Mutations in a nanobody designed against an actinomycete Aha1-like domain

Target sequence: MGRTDRASLLIHVDRTDVFAALTTREALLSWLPPQGMHGRFERFDLRQGGSYRLVLTYDDPSDAPGKTSADSDVSEARISRLVPGEQLVQQIDFESDDPAFQGTMQLEWNLRSVEEGTEVEIVARQVPDGIRARDHAQGITSSLANLAGYLEP

Starting nanobody sequence: QVQLQESGGGLVQPGGSLRLSCAASGSTSSIIYTGWYRQDPGKGRELVALIFSDGTTVYAGSVKGRFTISRDNAKNTVYLEMSSLKPEDTAVYYCNAKIFIGLGLFLSFWGQGTQVTVSS

The target was an Activator of Hsp90 ATPase homologue 1/2-like C-terminal domain-containing protein from Actinomycetes. Its site combined a largely hydrophobic pocket, including W31, L32, Y52, L107 and W109, with a helix carrying D135 to S143 and loops bearing F94, D98, F101 and R132. The nanobody's CDR3 reached into the pocket, with CDR1 and CDR2 at the rim. Both chains are numbered sequentially, without an antibody scheme. All structures and outcomes here were predicted, and none rests on a binding experiment.

Each variant carried nanobody mutations and was compared with its parent, the best design up to that point.

I32F/F52Y was predicted to be harmless but no improvement. In CDR1, F32 touched target F101 and D135, as isoleucine had. In CDR2, Y52 left target A100 and F101 for G130 and R132, apparently an even trade.

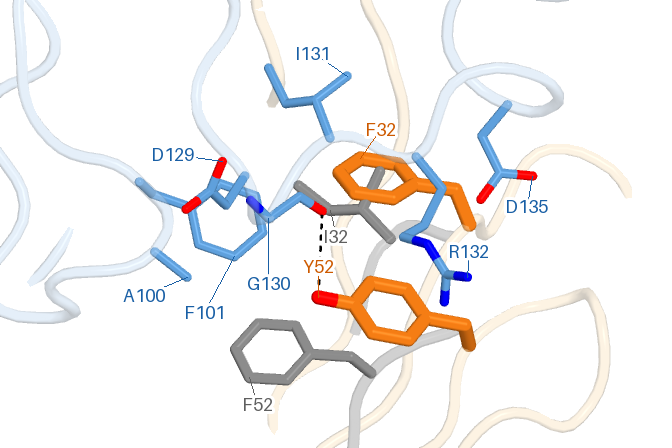
I32F/F52Y near target A100, F101, G130, R132 and D135, with old side chains gray, new ones orange and target residues blue. In every panel, a dashed line is a polar contact in that particular model; the discussion ignores those that don't recur across predictions.

I31L had no appreciable predicted effect. This CDR1 position had made no consistent contact, and leucine only grazed target D135, suggesting that it lay outside the working interface.

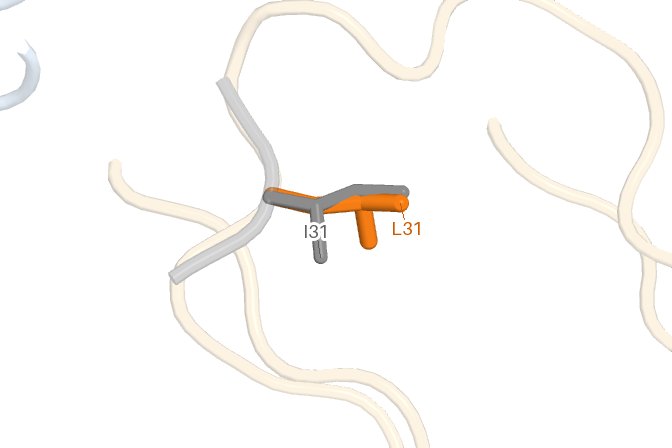
I31L, with no target residue close enough to be drawn.

F100Y/F106Q, both in CDR3, was expected neither to help nor to hurt. Y100 kept the contacts with target I131 and H136 and added a hydrogen bond to H136. Polar Q106 gave up the close fit against target F94 and F101, merely brushing D73 and F94. A gain and a loss may have cancelled.

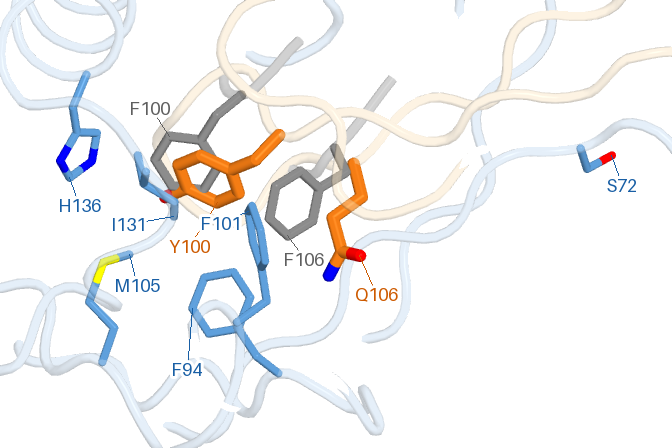
F100Y/F106Q with target F94, F101, I131 and H136.

For G102E/L105T in CDR3, the predicted effect was neutral. Where glycine had skimmed the target helix, E102 lay against G139, I140 and S143 and hydrogen-bonded to S143. T105 formed a hydrogen bond to target S75 but lost leucine's contact with L56, and nanobody F109 left target Y58. The new polar contacts perhaps only offset the lost packing.

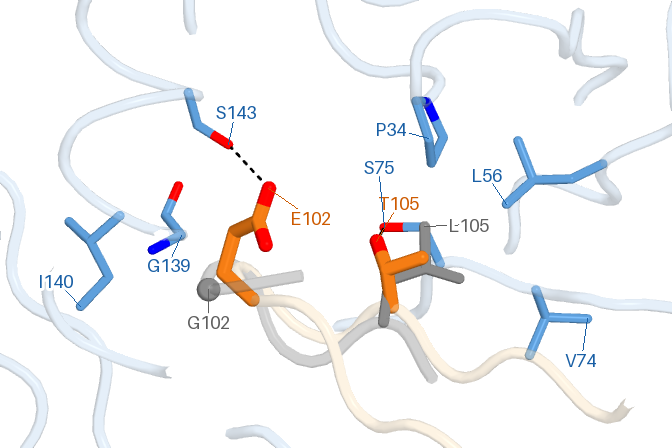
G102E/L105T with target L56, S75, G139, I140 and S143.

F106I was predicted to stabilize the complex and became the parent. Isoleucine still met target F94 and F101, while nanobody Q3 gained target P65 and nanobody F100 gained target G139. A smaller hydrophobic side chain may have let the loop settle closer, although the G139 contact had also appeared in neutral variants.

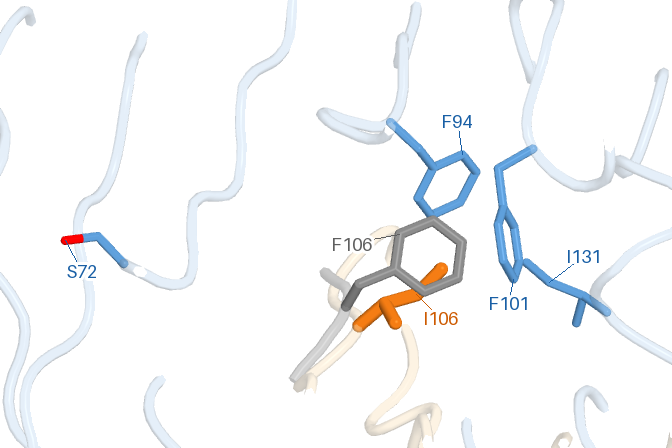
F106I beside target F94 and F101.

T56V/F100Y was expected to help, and both mutations were carried forward. In CDR2, V56 replaced threonine's hydrogen bond to target R132 with a nonpolar contact. Y100 lost target F94 but retained I131, H136 and G139, and its hydroxyl again allowed a hydrogen bond to H136. Nanobody Y33 also reached target D98. Neither mutation was tested alone.

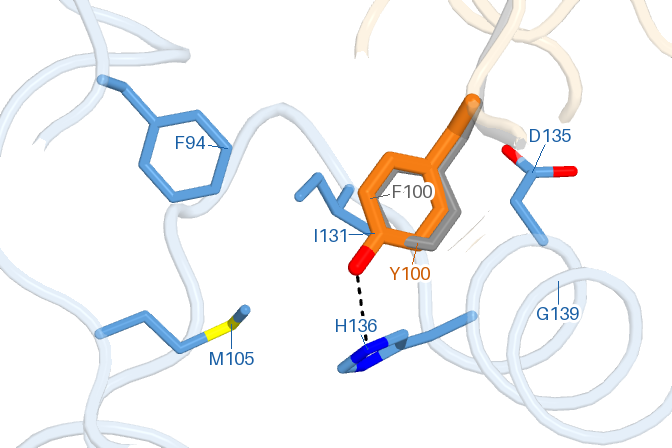
F100Y among target F94, I131, H136 and G139.

S53Q/G102S was predicted to be very harmful. In CDR2, the longer Q53 lost serine's hydrogen bond to target D135, while nanobody V56 and K98 lost target R132 and F101, respectively. S102 hydrogen-bonded to target S143 and the G139 backbone, so disruption at the rim may have outweighed these gains.

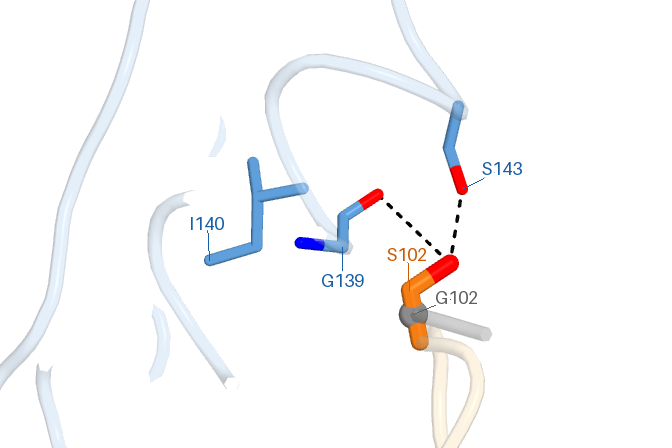
G102S beside target G139, I140 and S143.

D54G/L103P was expected to hurt severely. In the parent, D54 of CDR2 formed a salt bridge with target R132, and L103 of CDR3 nestled among target W31, L107, W109 and S143. The variant could not be placed reliably, so its contacts were unknown. Losing the charge pair or constraining the loop with proline could each have contributed.

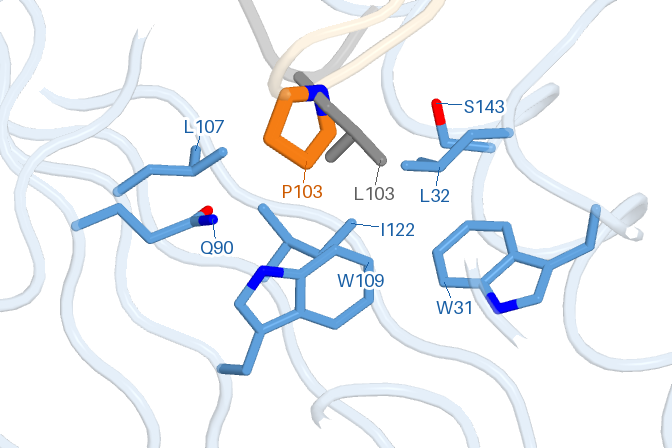
L103P with target W31, L107, W109 and S143.

The predicted effect of K98Y in CDR3 was strongly negative. Tyrosine touched target F101, as lysine had, but nanobody Y33, F52 and D54 lost their packing against target D98, A100 and R132, respectively. The bulky ring probably displaced the neighboring loops, and removing a positive charge near acidic target residues may have added to the cost.

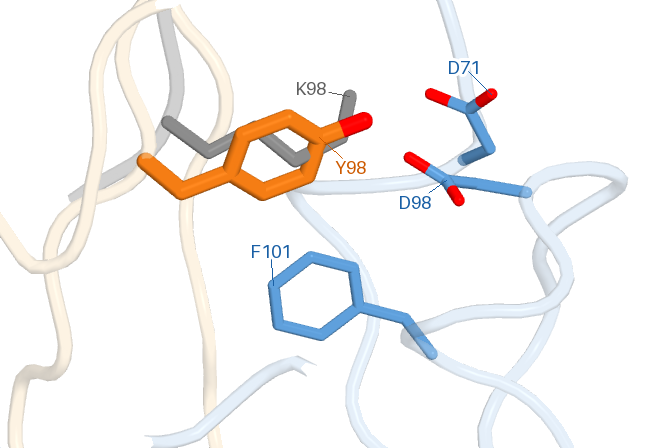
K98Y near target D71, D98 and F101.

G104E/I106L was predicted to be helpful and supplied the next parent. Glycine had made only glancing contacts, whereas E104 rested against target S75 and I92 and hydrogen-bonded to target Y52, a polar partner that plausibly made a carboxylate acceptable in the pocket. L106 retained target F94 and F101 but lost S72. Nanobody Y100 regained target F94, L105 exchanged target S75 for L32, and V56 loosened from target R132. The benefit could not be assigned to either mutation.

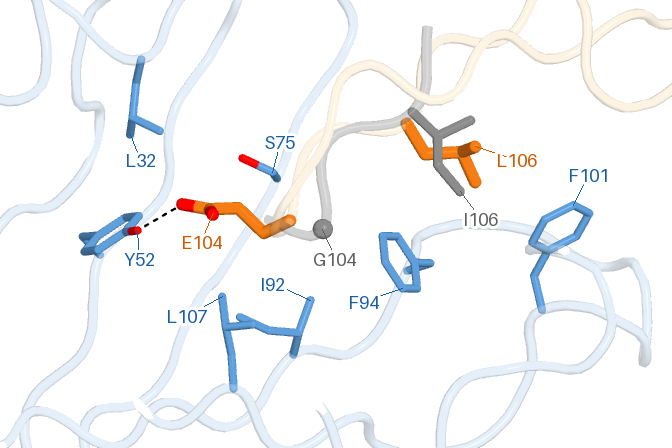
G104E/I106L with target Y52, S75, I92, F94 and F101.

D54G/V56T was predicted to destabilize the complex greatly. Neither new residue kept a consistent contact, and the salt bridge to target R132 vanished. Nanobody Q3, I32 and Y33 also lost interactions with target P65, D135 and D98, respectively. Because earlier parents had carried T56, D54G was the likelier cause, though it was never isolated.

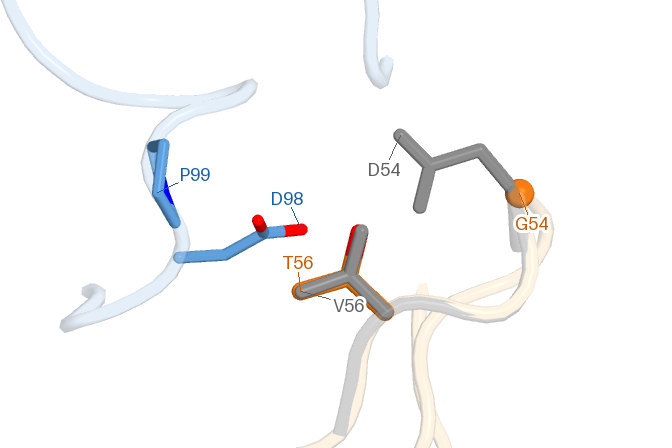
D54G/V56T near target D98 and P99, with the old binder laid onto the new pose.

Y100H/L103Y had a large negative predicted effect. H100 kept target I131 and H136 but lost F94, G139 and the hydrogen bond to H136. Y103 traded target W31 for L32 and I140 and made backbone hydrogen bonds with target H136 and S143, while nanobody E104 lost its bond to target Y52. The larger ring at 103 may have rearranged the loop, but either mutation could have been responsible.

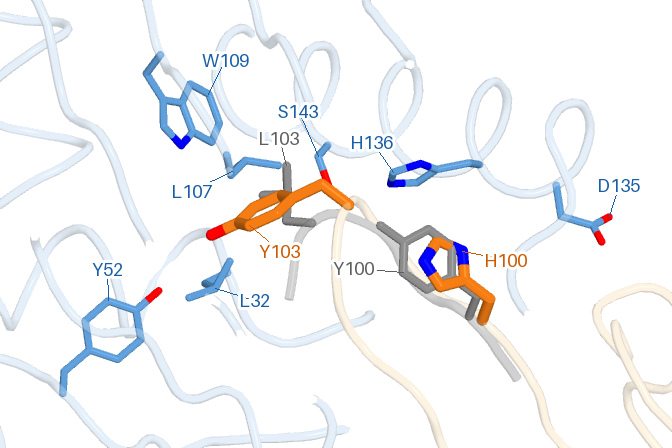
Y100H/L103Y with target L32, Y52, L107, W109, H136 and S143.

G102V was expected to hurt badly. Unlike glycine, valine pressed against target L32, S143 and N146, yet nanobody L103, Y33 and F52 lost packing with target S143, D98 and A100, respectively. Since glutamate had been tolerated here alongside L105T, branching next to the backbone seemed a likelier problem than size alone.

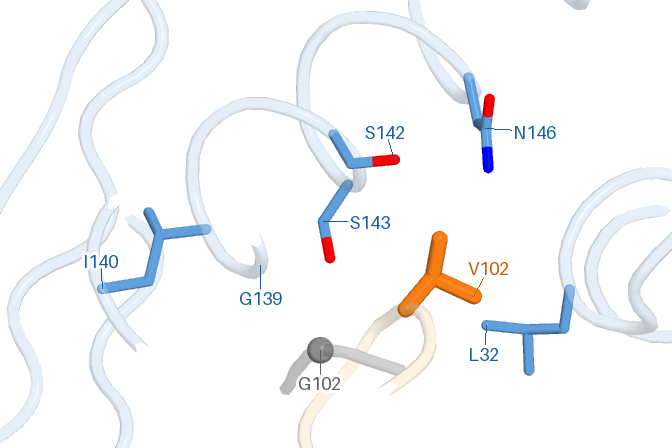
G102V with target L32, S143 and N146.

L103V was predicted to be harmless, without displacing the parent. The shorter valine lost target W31 and W109, kept L107, and gained I140 and a backbone hydrogen bond with S143. Nanobody E104 added interactions with target L32 and S75, so small adjustments may have compensated for the reduced reach.

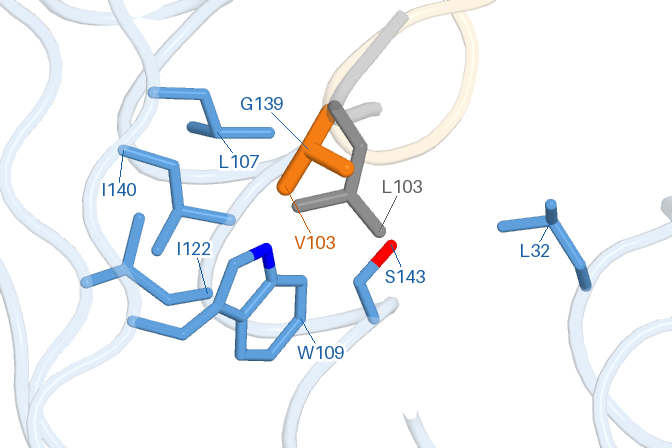
L103V with target L107, W109, I140 and S143.

For L50H in CDR2, the predicted effect was positive, and the mutation was kept. Leucine had hardly reached target D98, whereas histidine hydrogen-bonded to it, and framework L47 also came into contact. Pairing this carboxylate with a donor apparently outweighed the contacts lost between nanobody I32 and target F101 and between nanobody E104 and target S75.

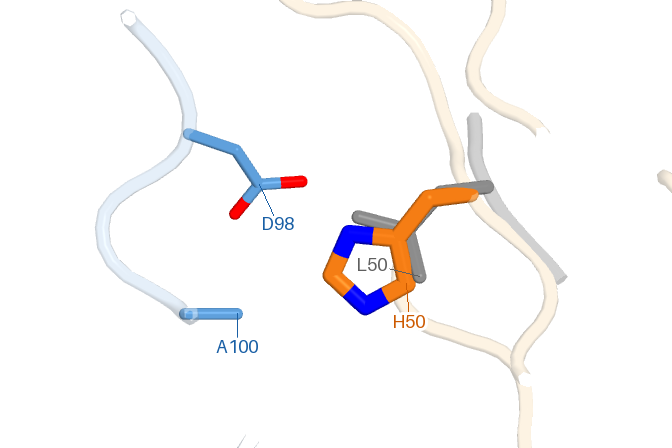
L50H near target D98 and A100.

The best design overall carried L50H/T56V/F100Y/G104E/F106L relative to the start. It was predicted to bind far better, with a confidently modelled interface.

Final nanobody sequence: QVQLQESGGGLVQPGGSLRLSCAASGSTSSIIYTGWYRQDPGKGRELVAHIFSDGVTVYAGSVKGRFTISRDNAKNTVYLEMSSLKPEDTAVYYCNAKIYIGLELLLSFWGQGTQVTVSS

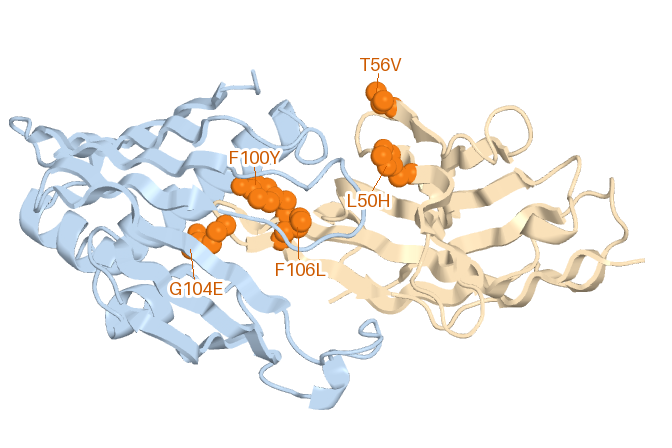
The final complex, with the target pale blue, the nanobody pale orange and side chains that differ from the start as orange spheres.

In the pocket, the predictions favored aliphatic nanobody side chains: leucine or valine at 103 near target L107, and isoleucine or leucine at 106 against target F94 and F101. The improved designs paired these with Y100 bonded to target H136 and E104 bonded to target Y52, although each arrived with another mutation. At the rim, the predictions favored a hydrogen-bond donor at nanobody position 50 for target D98, short S53 for target D135, acidic D54 for target R132, and K98 beside target F101. They argued against tyrosine at 98 and valine at 102, where glycine served well, and, less certainly because the mutations came in pairs, against Q53, G54, H100, S102 and proline or tyrosine at 103.